# Side-chain changes in a minibinder against a PilZ domain protein

The target was a PilZ domain-containing protein from Oceanospirillaceae, possibly one domain of it. Its site combined hydrophobic strand residues with surrounding loops, one rich in arginine and methionine.

Target sequence: MQTLSRTYEEKRRHMRMQIDAPAQLITNDGVTQQVTCIDLSSHGIQLESHTALKNGDLADFVLAPGSGPVTPLQARIRVCRVREIAPQVFRAGATFESLQ

Starting binder, 94 residues: SRRERARKKAEENIDFAILIIKGALESHPEINLDDPNDPDLNPIIAALLAIFIYVSGVPLSMLIEVIKEKIKELEPGSESHRIAKQMLRVAQAQ

Modelled complex:
Amino acid sequence: MQTLSRTYEEKRRHMRMQIDAPAQLITNDGVTQQVTCIDLSSHGIQLESHTALKNGDLADFVLAPGSGPVTPLQARIRVCRVREIAPQVFRAGATFESLQ
Amino acid sequence: SRRERARKKAEENIDFAILIIKGALESHPEINLDDPNDPDLNPIIAALLAIFIYVSGVPLSMLIEVIKEKIKELEPGSESHRIAKQMLRVAQAQ
């Protein structure tokens, strides 16, 4: 029982939800950047950006998919992985420091 | 069928939301899971529901149905059960 429960929880902790929706990063200097949220997990997100990001960068993340007045998902994130997958196209991981 | 696929997506979405909210509770001890008006928890729940509707195409009524079934399955008084009950209250207020 305990072994099965532990394995089940491990699989759930690795759950990722494909989002593929526009989102925003707001850097500490107040600059808003448009990004794509690729996916979401319990501990963070994967992003695509046309502006370079650096490991360790902090930002506010805002995701409000669709149109109309919806409550956005807001989080303080720390960028932890960056790679350039094509000219001026960056993919990055980021971990939640706090959900807001 | 289309309805069966949508229901399975809704079930995955609700399981996912419970995990996210558990994480939020670990890093925010000020959140009161039993307060129907908690100012930090309810916006997180509302945002997740909006994401599920937009991304997965599941109607709110199906999410509510799935949350109700989840509440029946979970151990009364457990953290997951209390999260699911709060999720239901927020969903029904939408």
């Amino acid at each position: 029982m305990q072994t099965l429960s532990r394995t089940y929880e491990e699989k759930r902790r690795h759950m990722r939800m494909q989002i593929d929706a526009p989102a925003q990063l707001i850097t500490n200097d107040g600059v808003t950047q448009q990004v794509t949220c690729i996916d979401l997990s319990s501990h963070g997100i994967q992003l695509e950006s046309h502006t370079a990001l650096k490991n360790g960068d902090l930002a506010d993340f805002v995701l409000a998919p669709g149109s109309g007045p919806v409550t956005p998902l807001q989080a303080r994130i720390r960028v932890c992985r960056v790679r350039e997958i094509a000219p001026q196209v960056f993919r990055a991981g980021a971990t939640f420091e706090s959900l807001q | 069928s289309r309805r069966e696929r949508a229901r399975k997506k809704a079930e995955e979405n609700i399981d996912f939301a419970i995990l996210i909210i558990k994480g939020a509770l670990e890093s925010h001890p000020e959140i009161n899971l039993d307060d129907p008006n908690d100012p930090d928890l309810n916006p997180i729940i509302a945002a997740l529901l909006a994401i599920f509707i937009y991304v997965s195409g599941v109607p709110l009524s199906m999410l509510i149905e799935v949350i109700k079934e989840k509440i029946k399955e979970l151990e009364p008084g457990s953290e997951s059960h209390r999260i699911a009950k709060q999720m239901l209250r927020v969903a029904q207020a939408q």

On binder helix 1, F16 and I20 lay against target L40, while D15 formed a salt bridge with target R12. On helix 2, A47, I51, Y54 and V55 covered a patch including target M17, L63, P65 and L73.

All structures and binding outcomes here were computational estimates, and none was measured. Each mutant was made from and compared with the current lead, initially the starting binder.

## 1. E12->I + D15->G

E12->I + D15->G was predicted to be very harmful. Binder E12 had only grazed target M15, but D15 had paired with target R12, and neither replacement held a contact. Losing that charge pair may have mattered, as may glycine's tendency to destabilize helices.

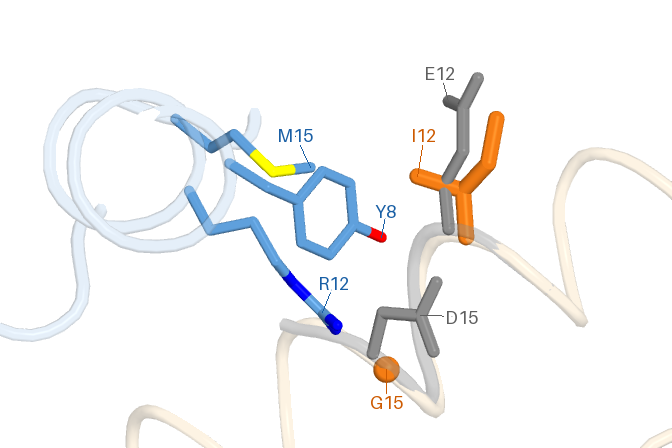
D15->G and E12->I near target Y8, R12 and M15, with old side chains gray, new ones orange and target residues blue. Dashes in these pictures mark polar contacts in a single prediction; some don't hold up in repeat predictions, and the text doesn't count them.

## 2. N13->F + L19->D

A much weaker binder was expected from N13->F + L19->D. Binder N13 had brushed target M17, and phenylalanine found no steady partner. Position 19 moved from target R12 to M15, while binder D15 lost its salt bridge and F52 and V55 left target M17. Either change could have been responsible.

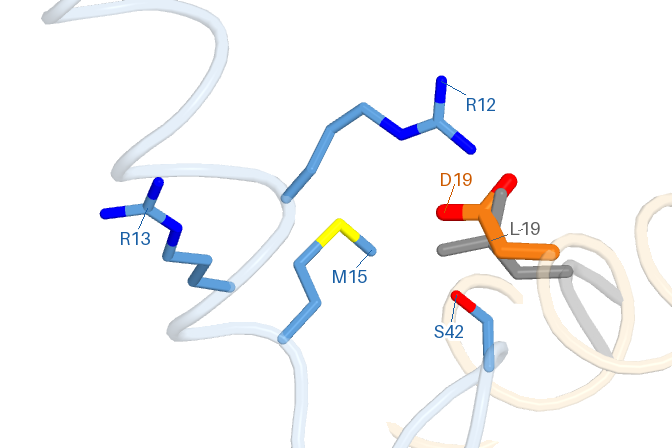
L19->D beside target R12, R13, M15 and S42.

## 3. L19->F + S56->A + K70->G

L19->F + S56->A + K70->G was predicted to be strongly harmful, and the binder could not be placed reliably. Of the three original residues, only L19 had rested firmly on the target, at R12. A rigid ring may have fitted poorly there.

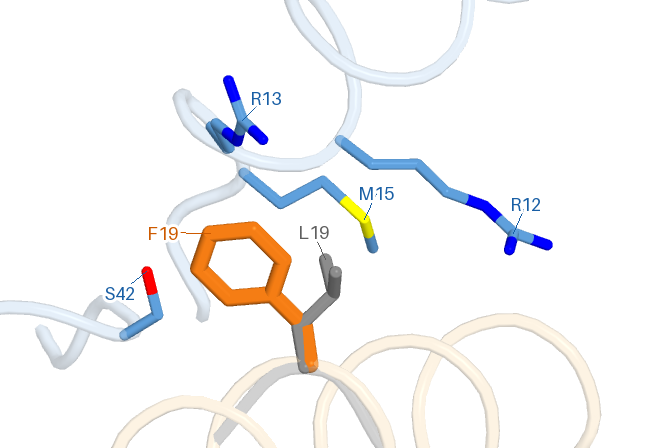
L19->F overlaid on the earlier pose, near target R12 and M15.

## 4. N13->Q + I20->M

With N13->Q + I20->M, the mutant was expected to be a far weaker binder. No dependable pose emerged. Binder N13 had been peripheral, whereas I20 had sat against target L40 and S42, where flexible methionine perhaps packed less securely.

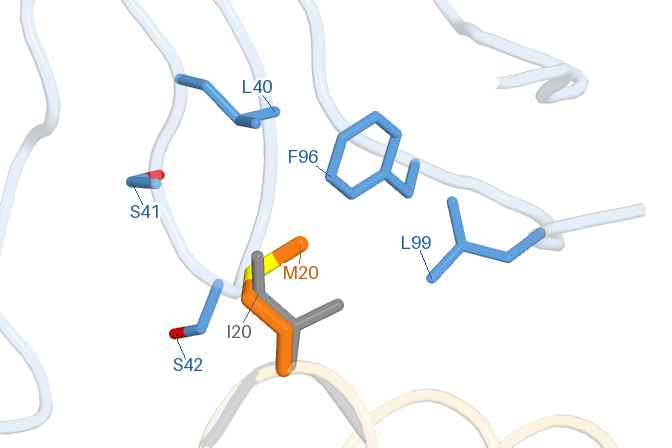
I20->M overlaid on the earlier pose, near target L40, S42 and F96.

## 5. F16->I + Y54->E

F16->I + Y54->E was predicted to do great harm, leaving the binding geometry uncertain. Binder F16 had spanned target M15, M17, L40 and S41, and binder Y54 had covered target P65 and G66. Removing both rings probably cost broad nonpolar contact on each helix.

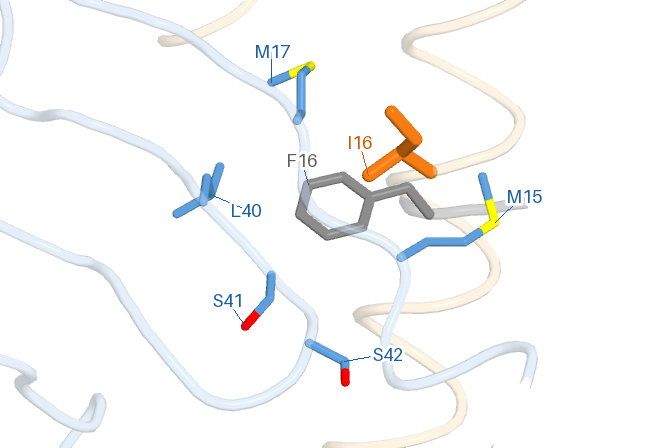
F16->I among target M15, M17, L40 and S41.

## 6. L19->F + I44->A + I51->L

Much weaker binding was expected for L19->F + I44->A + I51->L. Alanine shortened a side chain that had reached target L99 and Q100, and leucine reshaped one nestled among target M17, L63, P65 and L73. Without a trustworthy pose, contacts could not separate these effects from that of L19->F.

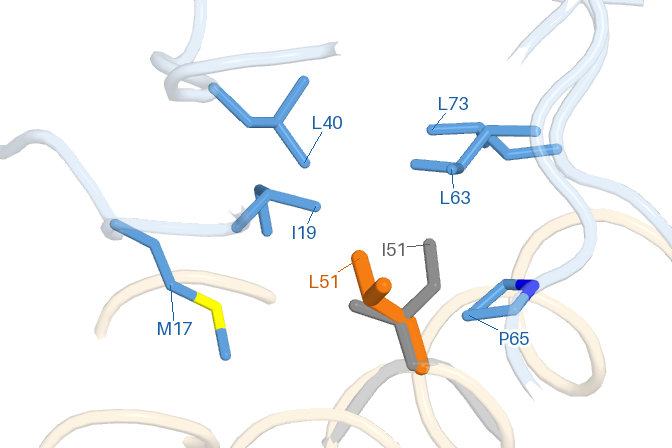
I51->L overlaid on the earlier pose, among target M17, L63, P65 and L73.

## 7. L19->M + V55->Q

L19->M + V55->Q was predicted to be very harmful, with no convincing bound arrangement. Binder L19 had leaned on target R12, and binder V55 on target M17 and I19. A polar amide plausibly suited that second, greasy spot poorly, though neither change was tried alone.

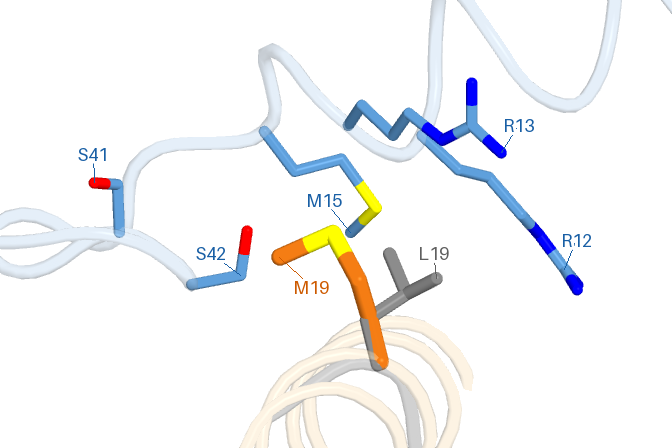
L19->M overlaid on the earlier pose, near target R12, M15 and S42.

## 8. A47->V + I51->M

A47->V + I51->M was predicted to be harmless but no improvement, so the current lead stayed. The binder shifted: position 47 left target T71 and L73 for F61, Q74 and A75, and the methionine met target I19, L40, F61 and L63. New hydrophobic packing may have offset the lost salt bridge to target R12.

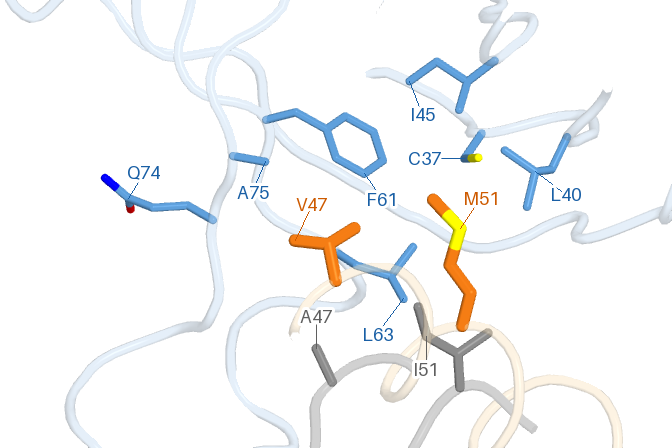
A47->V and I51->M near target L40, F61, L63 and A75.

## 9. L19->D + P43->R

L19->D + P43->R was expected to give a much stronger binder, and this mutant became the current lead. Where leucine had only packed, binder D19 formed a salt bridge with target R12, taking over from binder D15, and hydrogen-bonded to target S42. Binder P43 had hardly reached target T71, but the long arginine hydrogen-bonded to the backbone of target Q100. Since L19->D had fared badly alongside N13->F, either arginine supplied much of the gain or aspartate's value depended on its neighbors.

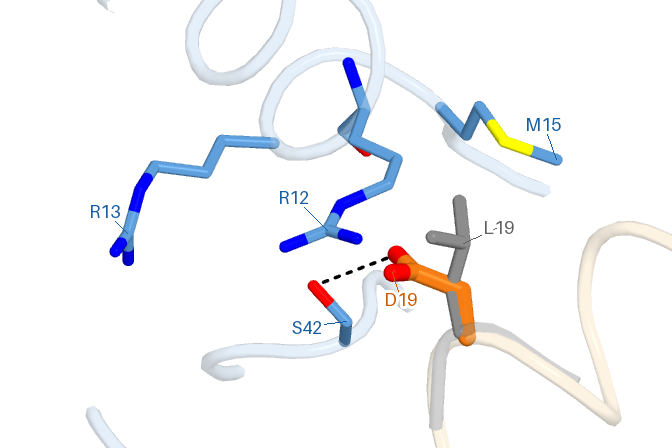
L19->D with target R12, R13, M15 and S42.

## 10. A46->I + Y54->M

A46->I + Y54->M was predicted to be highly harmful. Despite its size, isoleucine made less contact with target T71 than alanine had. Methionine kept target P65 but lost G66 and V70. Binder A47, I51 and V55 also shed contacts, suggesting that helix 2 sat less snugly.

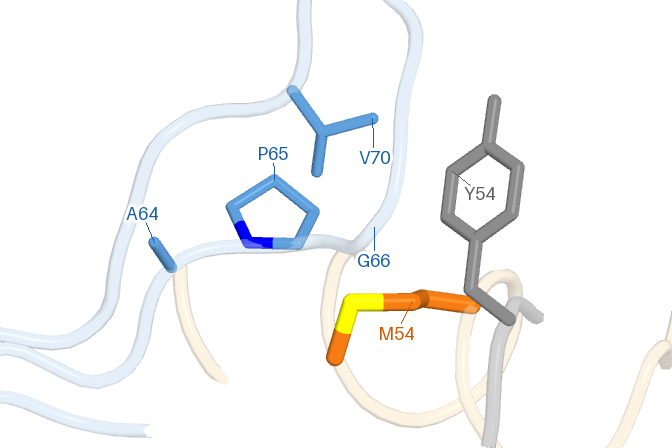
Y54->M beside target P65, G66 and V70.

## 11. R43->T + I51->Y

A far weaker binder was expected from R43->T + I51->Y, and its position on the target was unresolved. Threonine was probably too short to reach target Q100, while tyrosine may have overfilled the hydrophobic space around target L63 and L73.

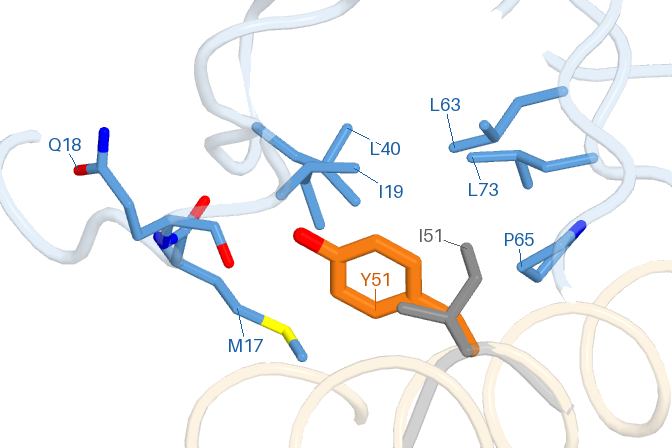
I51->Y overlaid on the earlier pose, among target M17, L63, P65 and L73.

## 12. I20->L + A47->L + I51->V

I20->L + A47->L + I51->V was predicted to be very harmful and gave no reliable pose. The original residues had covered the target from L40 across to T71 and L73. All three stayed hydrophobic, so shape was the likelier problem.

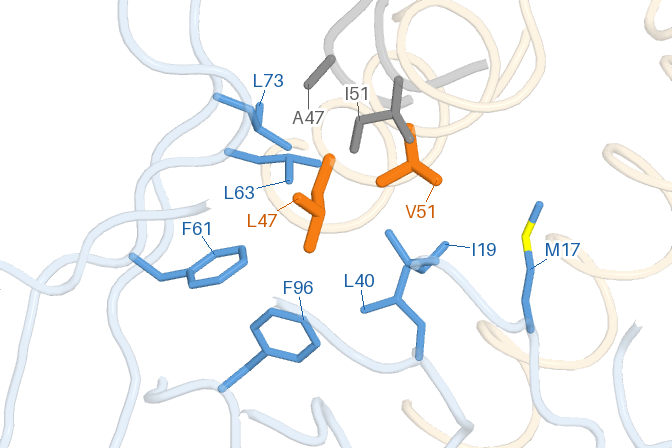
I51->V and A47->L near target M17, F61, L63 and L73.

## 13. R43->K + A47->L

For R43->K + A47->L, the prediction was a much weaker binder. Lysine kept the charge but lost the hydrogen bond to target Q100. In a shifted pose, position 47 traded target T71 and L73 for F61 and F96, and binder I20 came away from target S41 and S42.

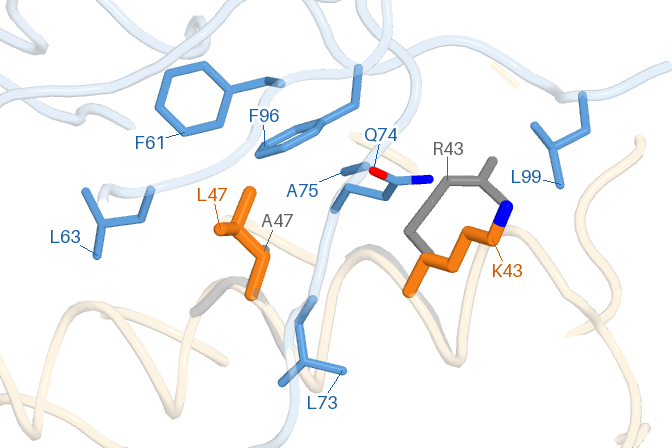
A47->L and R43->K near target F61, F96 and L99, with the old binder laid onto the new pose.

## 14. A47->F + V55->I

A47->F + V55->I was predicted to be harmful. The ring reached target I45, F61 and F96, but the binder moved, its R43 lost the bond to target Q100, and position 55 retained only target I19. The new packing apparently did not repay those losses.

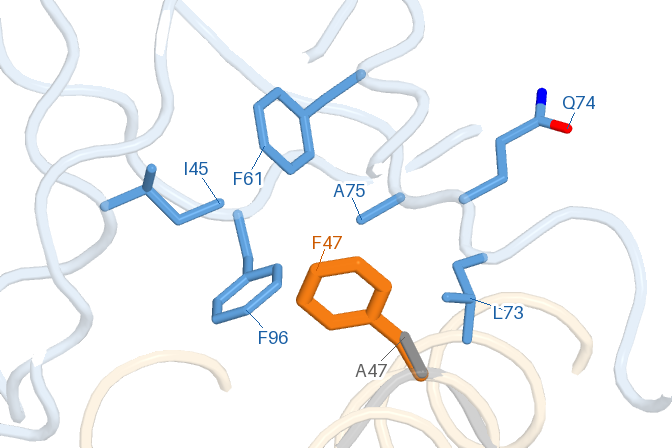
A47->F among target I45, F61, L73 and F96, with the old binder laid onto the new pose.

## 15. A10->L + A47->S

Weaker binding was expected with A10->L + A47->S. Position 10 had no steady target contact before or after, and serine still touched target T71 and L73. Binder I20, I51 and Y54 each lost some packing, but the contacts did not reveal why.

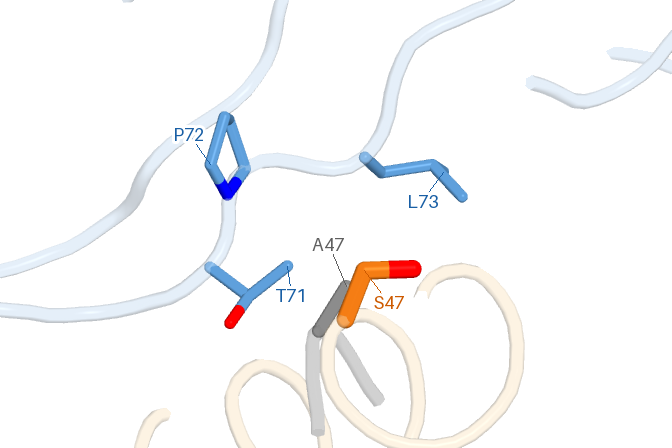
A47->S beside target T71, P72 and L73.

## 16. I20->F + H28->N + A50->N

I20->F + H28->N + A50->N was predicted to be helpful, and all three changes entered the current lead. Binder F20 kept target L40, S41 and S42 while extending to L73, F96 and L99, a hydrophobic surface well suited to a ring. Binder N50 stayed on target V70 and added a hydrogen bond to the T71 backbone. Together these gains seemingly outweighed losing binder H28's bond to the backbone of target L99.

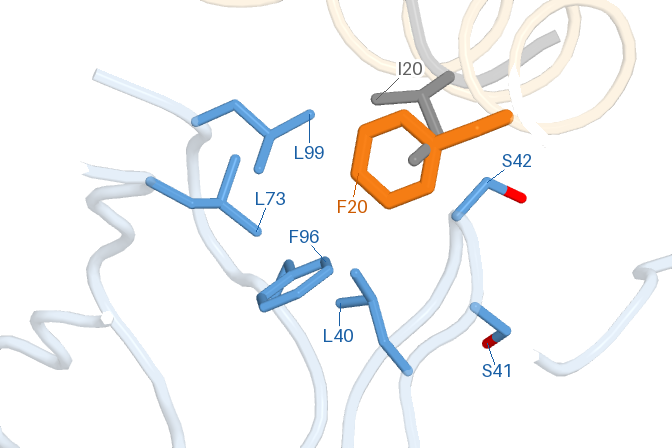
I20->F among target L40, L73, F96 and L99.

## 17. K22->Q + A46->Q + A47->L

K22->Q + A46->Q + A47->L was expected to yield a much weaker binder. Neutralizing binder K22 removed a salt bridge with target E9, and positions 46 and 47 both lost target T71. Leucine still touched target L73 while binder F20 no longer did, possibly through crowding.

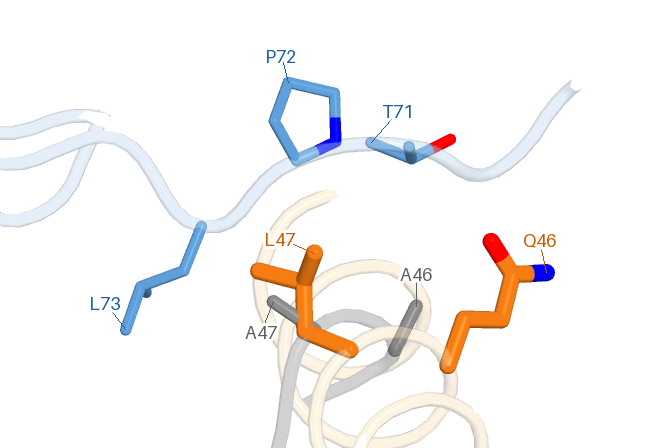
A47->L and A46->Q near target T71, P72 and L73.

## 18. N50->L + Y54->F

N50->L + Y54->F was predicted to be about neutral and was not carried forward. Leucine replaced the hydrogen bond to target T71 with packing, and phenylalanine still covered target P65 and G66, though not V70. That suggested neither the amide nor the hydroxyl was essential.

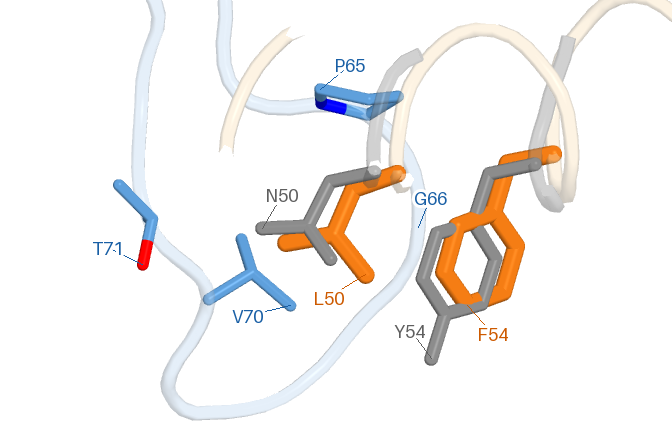
Y54->F and N50->L beside target P65, G66, V70 and T71.

## The overall best and what the target wanted

Mutant 16 was the best design, carrying L19->D + I20->F + H28->N + P43->R + A50->N. Its interface was confidently modelled, and it was expected to be a much stronger binder than the start.

Final sequence: SRRERARKKAEENIDFAIDFIKGALESNPEINLDDPNDPDLNRIIAALLNIFIYVSGVPLSMLIEVIKEKIKELEPGSESHRIAKQMLRVAQAQ

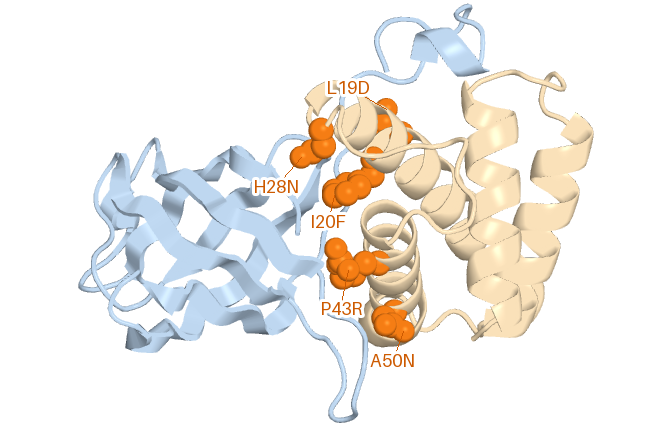
The final complex, with the target pale blue, the binder pale orange and side chains that differ from the start as orange spheres.

Because changes always came in groups, single-position preferences remained inferences. The predictions favored a hydrophobic center on the binder: rings at 16 and 20 over target L40, isoleucine at 51 against target L63 and L73, an aromatic at 54 on target P65, and valine at 55.

Around it, they favored binder D19 and R43, which in the final model bonded to the backbones of target M15 and Q100, while binder K22 and E26 paired with target E9 and R12. Position 50 accepted asparagine or leucine.

Alanine was the safest choice at binder positions 46 and 47, where extra bulk at 47 often accompanied a shifted pose and never an improvement. The predictions also argued against giving up the rings at 16 and 54, placing polar groups at 51 or 55, or removing charged contacts at the rim without compensation.